The binder covers a patch on the PH domain of human Rho GTPase-activating protein 25 where a loop meets a set of strands. The loop presents arginine, serine, isoleucine and valine in a row, while the strands offer mostly polar and positively charged side chains.

Target sequence: RPIKMGWLKKQRSIVKNWQQRYFVLRAQQLYYYKDEEDTKPQGCMYLPGCTIKEIATNPEEAGKFVFEIIPASWDQNRMGQDSYVLMASSQAEMEEWVKFLRRVAG

The starting design is a 79-residue minibinder: QPPPSVPRLKAIFRAIEAGIPRSGPPSPRTRRLKDEYLREYEELKALRAAAGERSAAEEYEEEDLAEGARYLREYFARQ

Predicted starting complex, target first:
């Protein structure tokens, strides 16, 4: 029943390094897990009201496919939800993720 | 003094980052913030260990904070 699922690299919030996480877009939530078989997510984001921004890469990140999911202001202010900065393995994969995420975000 | 929390530790880390100069050593205040981060990070881990098994979300958060602690230890060891 997921709308889309797959591996993406997620940027950590403190030290800005990249780590593989399994993402599952289901209904209005984006979940992520350490492993594909895990049943308990490490986090999730409610997507309606989010903004999805494709990030232009600098020369050091040329050929990278990075996008940001910015939570709705109430989710940031009241719930403390941080943005997700994610990297896809290809342009086509990034475009597909962004398309589905924008559709759910409204 | 407020208890350690992930938002507080993130705020301390960002203050440390803002205090790192382009050249020369960081200020004494920035060094004190680094000590505060490392102390509170260990306190948070101890509190969660006493509370039992960590959730997947807590595991992720602690990995994130640990990377911060490693970065600070390495940077300040060179100063």
């Amino acid at each position: 029943r997921p709308i889309k699922m797959g591996w993406l690299k997620k940027q950590r919030s403190i030290v800005k390094n990249w780590q593989q996480r399994y993402f599952v877009l289901r209904a209005q939530q984006l979940y992520y897990y350490k492993d594909e078989e895990d049943t308990k997510p490490q986090g999730c984001m409610y997507l309606p009201g989010c903004t999805i921004k494709e990030i232009a890469t600098n020369p050091e990140e040329a050929g990278k496919f990075v996008f940001e999911i910015i939570p709705a202001s109430w989710d940031q202010n009241r719930m403390g939800q941080d943005s997700y900065v994610l990297m896809a393995s290809s342009q086509a994969e990034m475009e597909e993720w962004v398309k589905f995420l924008r559709r759910v975000a409204g | 003094q407020p208890p350690p929390s992930v938002p507080r530790l993130k705020a301390i880390f960002r203050a440390i980052e803002a205090g790192i100069p382009r050249s020369g050593p960081p200020s004494p205040r920035t060094r004190r913030l680094k000590d505060e981060y490392l102390r509170e990070y260990e306190e948070l881990k101890a509190l969660r260990a006493a509370a039992g098994e960590r959730s997947a979300a807590e595991e992720y958060e602690e990995e994130d904070l640990a990377e911060g602690a490693r970065y600070l230890r390495e940077y300040f060891a060179r100063q």

All structures and outcomes here come from computational prediction, and none from experiment.

At the outset, binder helix 1 meets the target's R12–V15 loop through K10 and F13. Helix 3 runs along that loop with D64, L65, E67 and Y71, and reaches toward the strands with A56, Y60 and E63. Each trial mutates the parent, meaning the best binder design so far.

How does A57S with E67Q fare against the starting design? Better, by prediction. Binder Q67 still rests against target V15 and adds a hydrogen bond to N17, while S57 only grazes target P41 and Q42, as alanine did. The new bond may help, though the mutations are not tested separately, and binder D64 and Y71 lose some contact with the loop. Both mutations carry forward.

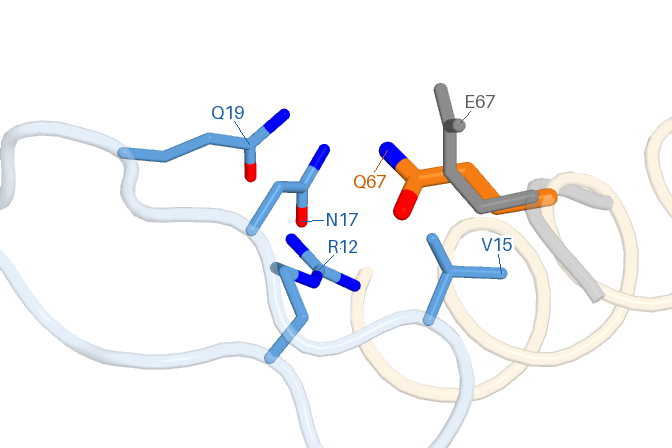
E67Q is shown with the old side chain in gray, the new one in orange, and target R12, V15, N17 and Q19 in blue. Only one of the repeated predictions is pictured each time, with dashes for its possible hydrogen bonds; the text follows the consensus of the predictions, so the two can differ.

What is the verdict on D64E with G68A: tighter, looser or the same? Predicted binding is much looser. Binder E64 keeps the salt bridge to target R12 and adds hydrogen bonds to the loop, and A68 presses against target I14. Farther along the helix, however, binder A56 loses target Q42, and Y60 loses its packing against target K10 and its backbone bond to R12. The added bulk may shift the helix. The parent stays.

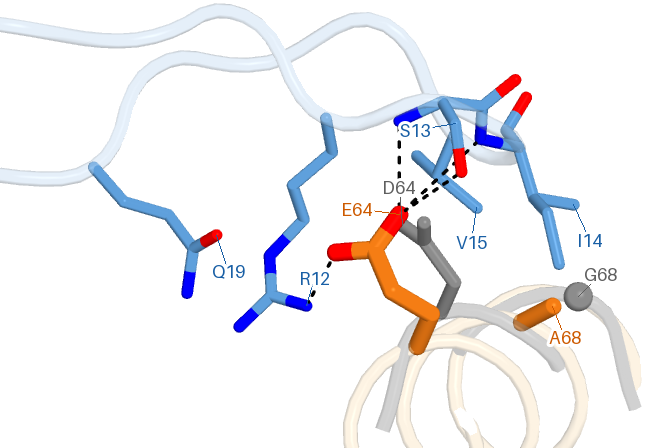
D64E and G68A appear beside target R12, S13, I14 and V15.

Is the combination of K10Y, Q67S and G68E bad news for binding? Yes, the prediction is far worse, with no reliable bound arrangement. In the parent, binder K10 hydrogen-bonds to target S13 and forms a salt bridge with D82, which tyrosine cannot replace. Serine also shortens the side chain that reached target N17, and glutamate brings charge close to the hydrophobic I14 and V15. Any of these could contribute.

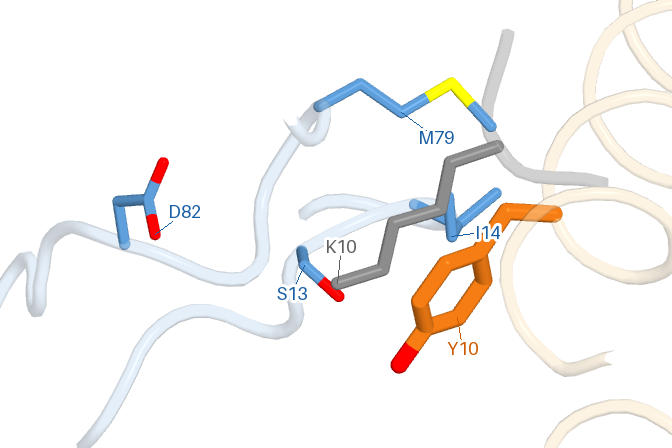
K10Y is shown with target S13, I14, M79 and D82.

Do P7Y and D64I make this a weaker binder? Yes, it is predicted to be much weaker, and its placement is uncertain. Binder P7 has no consistent target contact in the parent, whereas D64 pairs with target R12 and bonds to the backbone of S13. An isoleucine side chain can do neither, making it the likelier cause.

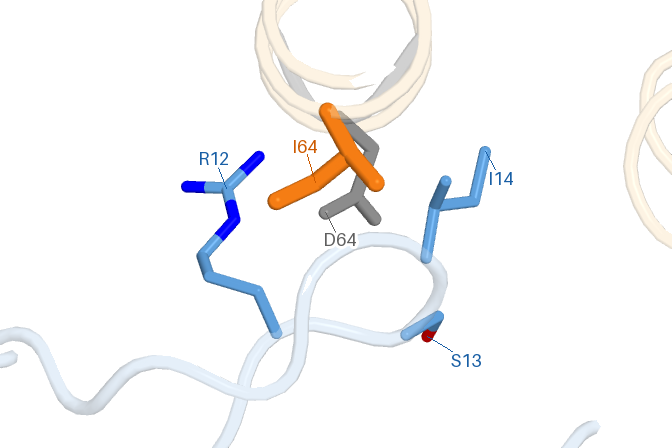
D64I is laid onto the parent's pose beside target R12, S13 and I14.

Which way do A56W, L65V and G68Q shift affinity? Sharply downward, according to the model, which finds no dependable complex. In the parent, binder A56 fits against target K40 and Q42, and L65 against I14. Tryptophan and glutamine may crowd sites held by very small residues, while valine has less reach than leucine and suits a helix less well.

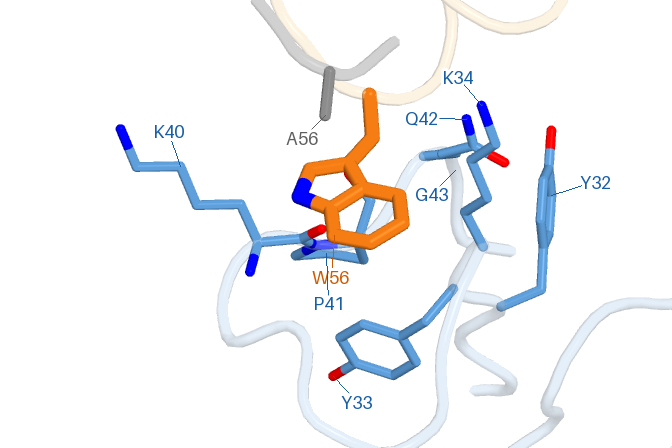
A56W is overlaid on the parent's pose near target Y32, K40, P41 and Q42.

How does K10I with Y71I compare with the parent? It is predicted to fare far worse, leaving the new contacts uncertain. Binder Y71 only brushes target V15, so it has little contact to lose. Replacing binder K10 again removes the amine that serves target S13 and D82, which seems the more costly change.

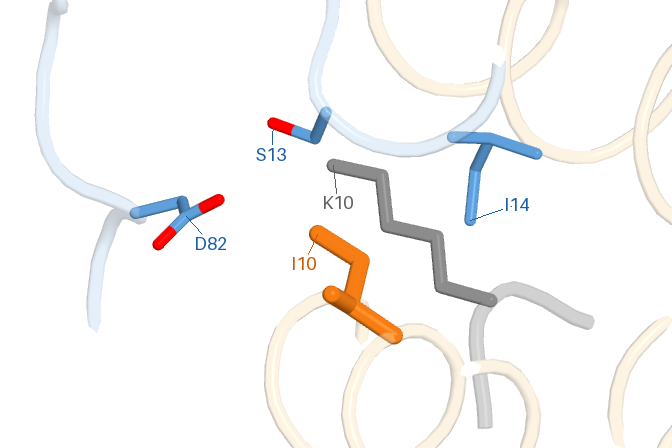
K10I appears with target S13, I14 and D82.

Is binding tighter, looser or the same with Y60F and D64E? Much looser in the prediction, with no convincing docked position. Phenylalanine lacks the hydroxyl of binder Y60, which hydrogen-bonds to target K10 and lies among R12, R21, Y32 and Q42. A plain ring may suit these polar surroundings poorly, although the longer acid at binder position 64 could also be responsible.

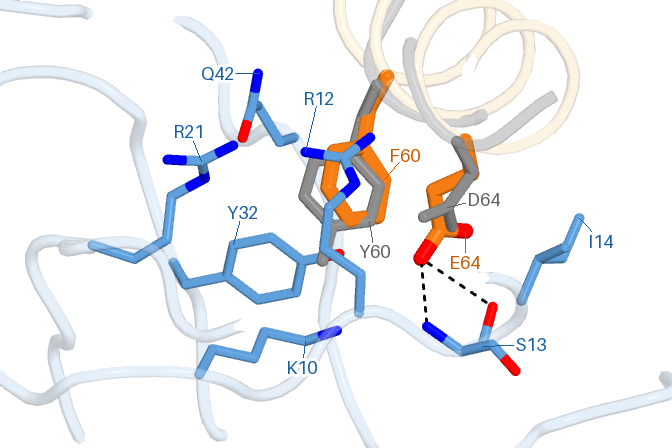
Y60F and D64E are shown among target K10, R12, S13, R21, Y32 and Q42.

Are E17K, S57T and Y60D bad news for binding? No, the prediction is good news. Binder D60 trades the ring's broad packing for salt bridges to target R12 and R21 and a hydrogen bond to Y32, a plausible match for this basic patch. T57 bonds to the backbone of target Q42, which serine only grazed, while K17 loses a faint contact with target I14. Binder E63 gives up salt bridges to target R12 and K34 but gains a bond to Q19. All three mutations carry forward, their separate contributions unknown.

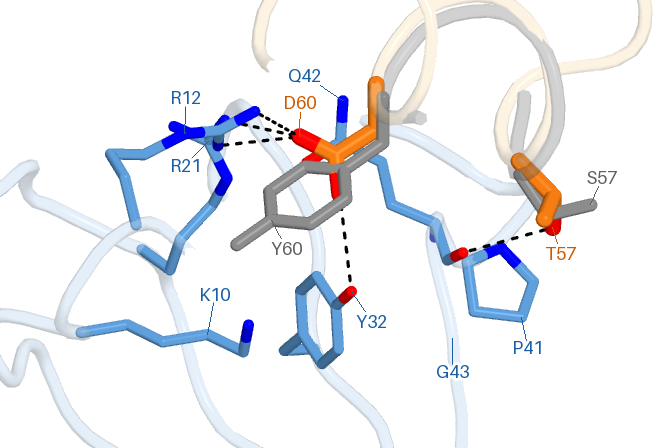
Y60D and S57T appear with target R12, R21, Y32 and Q42.

Do T57E, D60E, D64E and L65M weaken the binder? Yes, predicted binding is weaker. Binder E57 loses the bond to the backbone of target Q42, and neither E60 nor E64 keeps its salt bridge to target R12. M65 contacts target I14 as leucine did. Helix 1 gains contacts, including a salt bridge from binder R14 to target D82, but apparently too little to compensate. Keeping a charge does not guarantee keeping its partner.

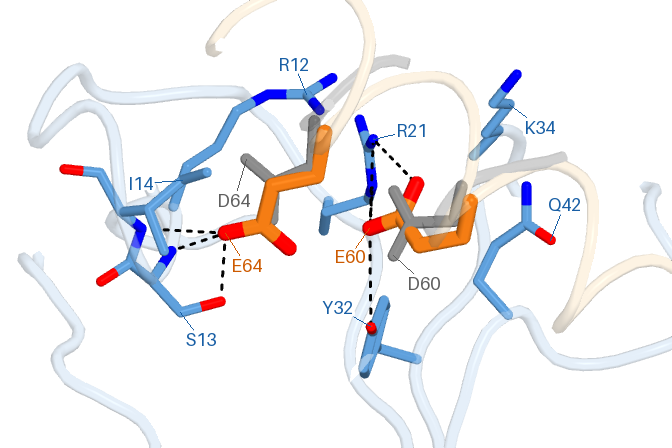
D60E and D64E are drawn with target R12, S13, R21 and Y32.

In which direction do F13Y, D64E, Q67D and Y71F move affinity? Upward, by prediction. Binder E64 gives up the salt bridge to target R12 but hydrogen-bonds to the backbone of S13, I14 and V15, where aspartate reached only S13. D67 leaves target V15 and pairs with R12, which binder D60 releases. Y13 keeps its contact with target I14, joined by binder R14, and F71 has no lasting contact.

D64E has previously appeared in losing variants, so its value seems to depend on its neighbors. Perhaps D67 attends to the arginine while E64 holds the loop. All four mutations enter the parent.

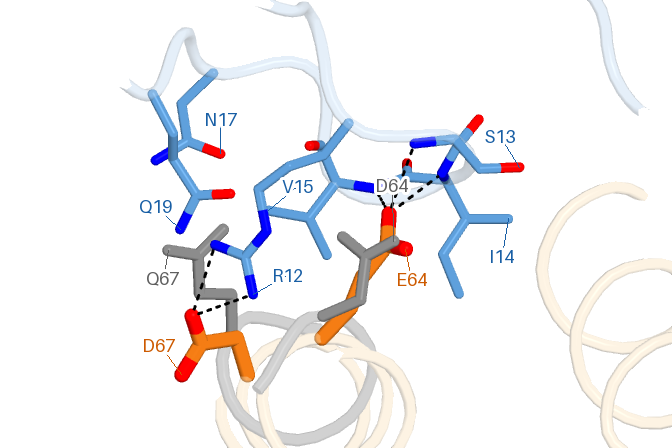
D64E and Q67D are shown along target R12, S13, I14 and V15.

How does a variant with D60L, E63D, L65I and G68I fare? Far worse in the model, which cannot place it reliably. Leucine removes the charge that pairs binder D60 with target R21. The isoleucines put branched bulk where the parent only skims target I14 and V15. Binder E63 bonds to target R12 through its backbone, so the effect of shortening that side chain is unclear.

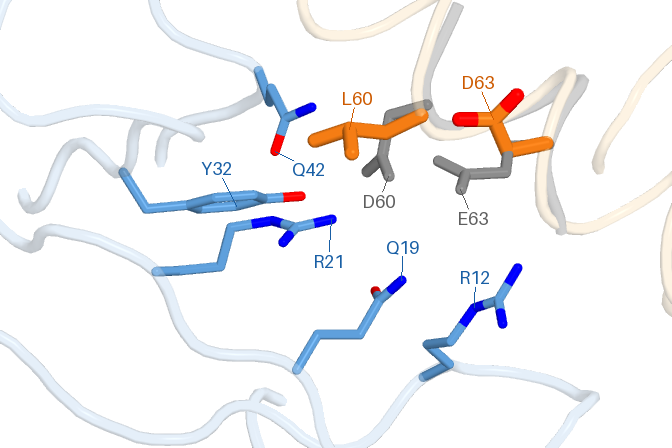
D60L and E63D are laid onto the parent's pose near target R12, Q19, R21 and Q42.

Do K10T, R14I and E63Y leave binding tighter, looser or unchanged? Much looser is the prediction, and no trustworthy complex emerges. Binder K10 and R14 both hydrogen-bond to target S13 and lie against I14, and K10 also pairs with D82. Shorter, uncharged replacements probably undo this hold, while E63Y removes an acid near a basic surface.

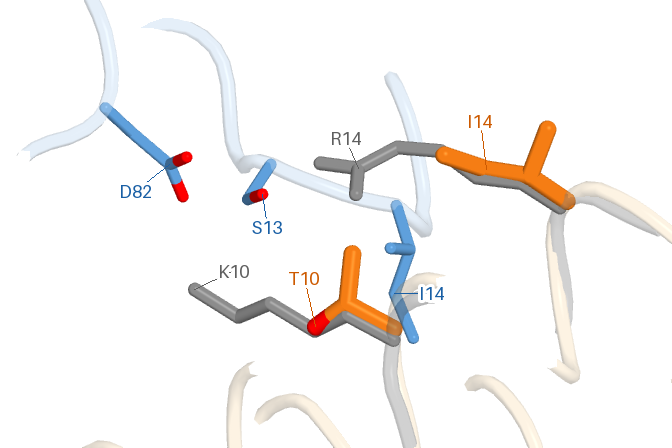
K10T and R14I are overlaid on the parent's pose with target S13, I14 and D82.

Do D60S, E63L, E64K and D67T spell trouble for binding? Yes, predicted binding is far worse, with no settled position on the target. The binder loses four acids, including the partners of target R21 and R12. K64 also puts a positive charge near target R12 and cannot accept hydrogen bonds from the loop backbone, so a charge mismatch is a reasonable explanation.

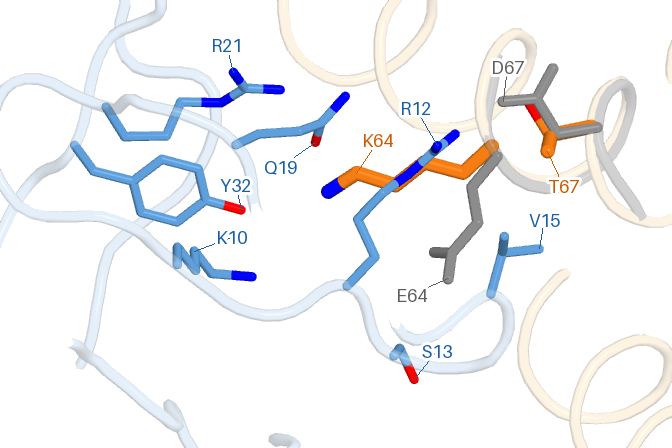
E64K and D67T are placed on the parent's pose near target R12, S13, V15 and R21.

Is the binder weaker with T57W, D60Y and D67E? Yes, much weaker by prediction, and its bound geometry is unresolved. The large rings replace binder T57, which bonds to the backbone of target Q42, and D60, which pairs with R21. Earlier parents accommodated both Y60 and E67, so the trouble may lie with tryptophan or with the changed surroundings.

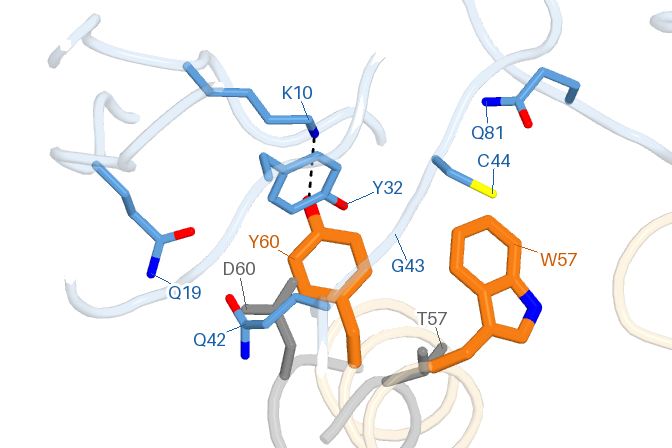
D60Y and T57W appear with target K10, Y32, Q42 and G43.

Where do Y13F and L65M send affinity? Downward, the model suggests. Binder F13 adds target V15 to its contact with I14, and M65 sits against I14 where leucine only brushed it. Binder D60 and E63 even gain salt bridges to target R12. Against that, binder K10 and R14 lose some loop packing, and E63 loses its backbone bond. These mixed contacts do not clearly explain the decline.

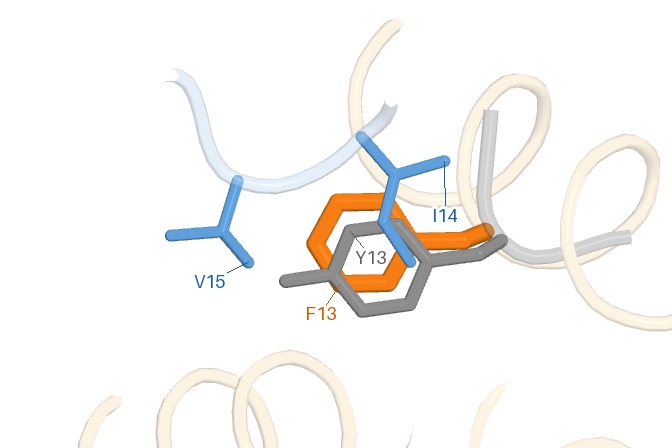
Y13F is shown beside target I14 and V15.

How does E64L with G68N measure up to the parent? It is predicted to fare far worse and cannot be positioned with confidence. A leucine side chain cannot make the hydrogen bonds that tie binder E64 to the backbone of target S13, I14 and V15. Asparagine also adds bulk near target V15, so both mutations may contribute.

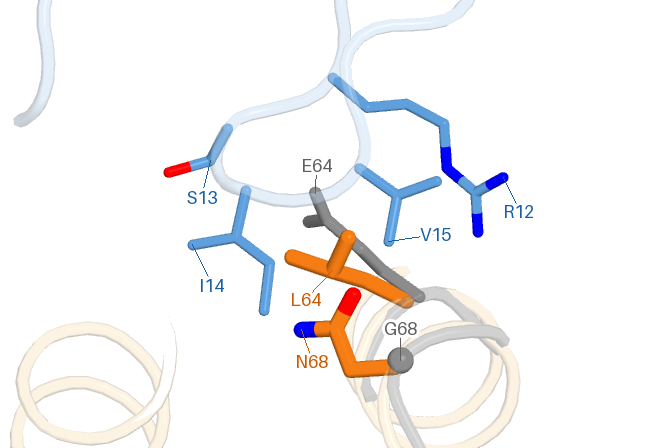
E64L and G68N are laid onto the parent's pose along target R12, S13, I14 and V15.

What is the verdict on L65M with D67E? Predicted binding is much looser. Binder E67 lies against target V15 instead of pairing with R12, while M65 again contacts target I14. Binder K10 and E64 lose packing against target S13, and E63 loses its backbone bond to R12. The drop is larger than with Y13F and L65M, suggesting that the shorter acid at position 67 matters in this parent.

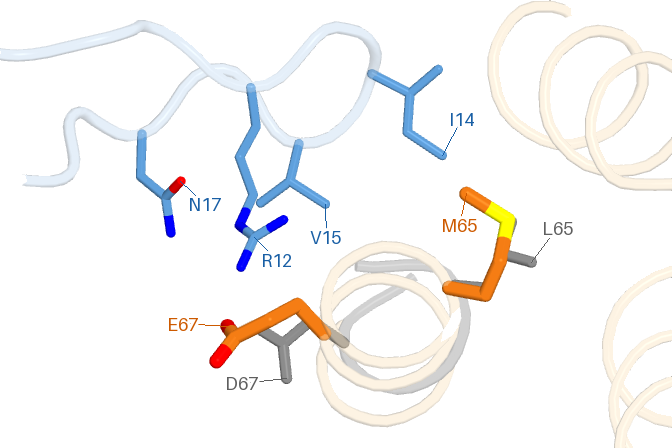
D67E and L65M appear with target R12, I14, V15 and N17.

The best design overall comes from the trial of F13Y, D64E, Q67D and Y71F. Relative to the start, it carries F13Y, E17K, A57T, Y60D, D64E, E67D and Y71F. It is predicted to bind far better than the starting design, with a confidently modelled interface.

Final sequence: QPPPSVPRLKAIYRAIKAGIPRSGPPSPRTRRLKDEYLREYEELKALRAAAGERSATEEDEEEELADGARFLREYFARQ

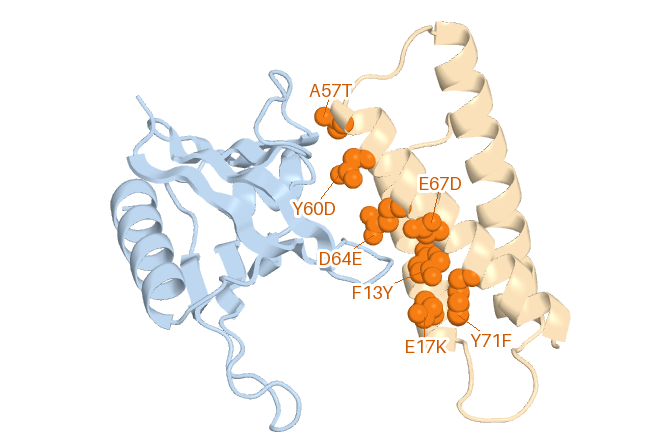
The whole final complex shows the target in pale blue and the binder in pale orange, with side chains that differ from the start as orange spheres.

For this target, the predictions favor a helix 3 with acids of particular lengths: D60 to pair with target R21, D67 to pair with target R12 and, in that company, E64 to hydrogen-bond along the backbone of target S13 to V15. Binder E63 adds a backbone bond to target R12, while the small A56 and hydroxyl-bearing T57 meet target Q42. On helix 1, the predictions favor long, basic K10 and R14 beside target S13, with K10 also reaching target D82, and an aromatic Y13 against target I14.

Because mutations always come in groups, the cautions for individual positions are inferences. The predictions disfavor replacing binder K10, stripping the acids from helix 3, or placing tryptophan at 56 or 57. Every variant that replaces L65 or G68 also fares worse, even when it packs more closely against target I14. Aspartate and glutamate are best treated as different choices here, since the favored design matches the target in reach as well as charge.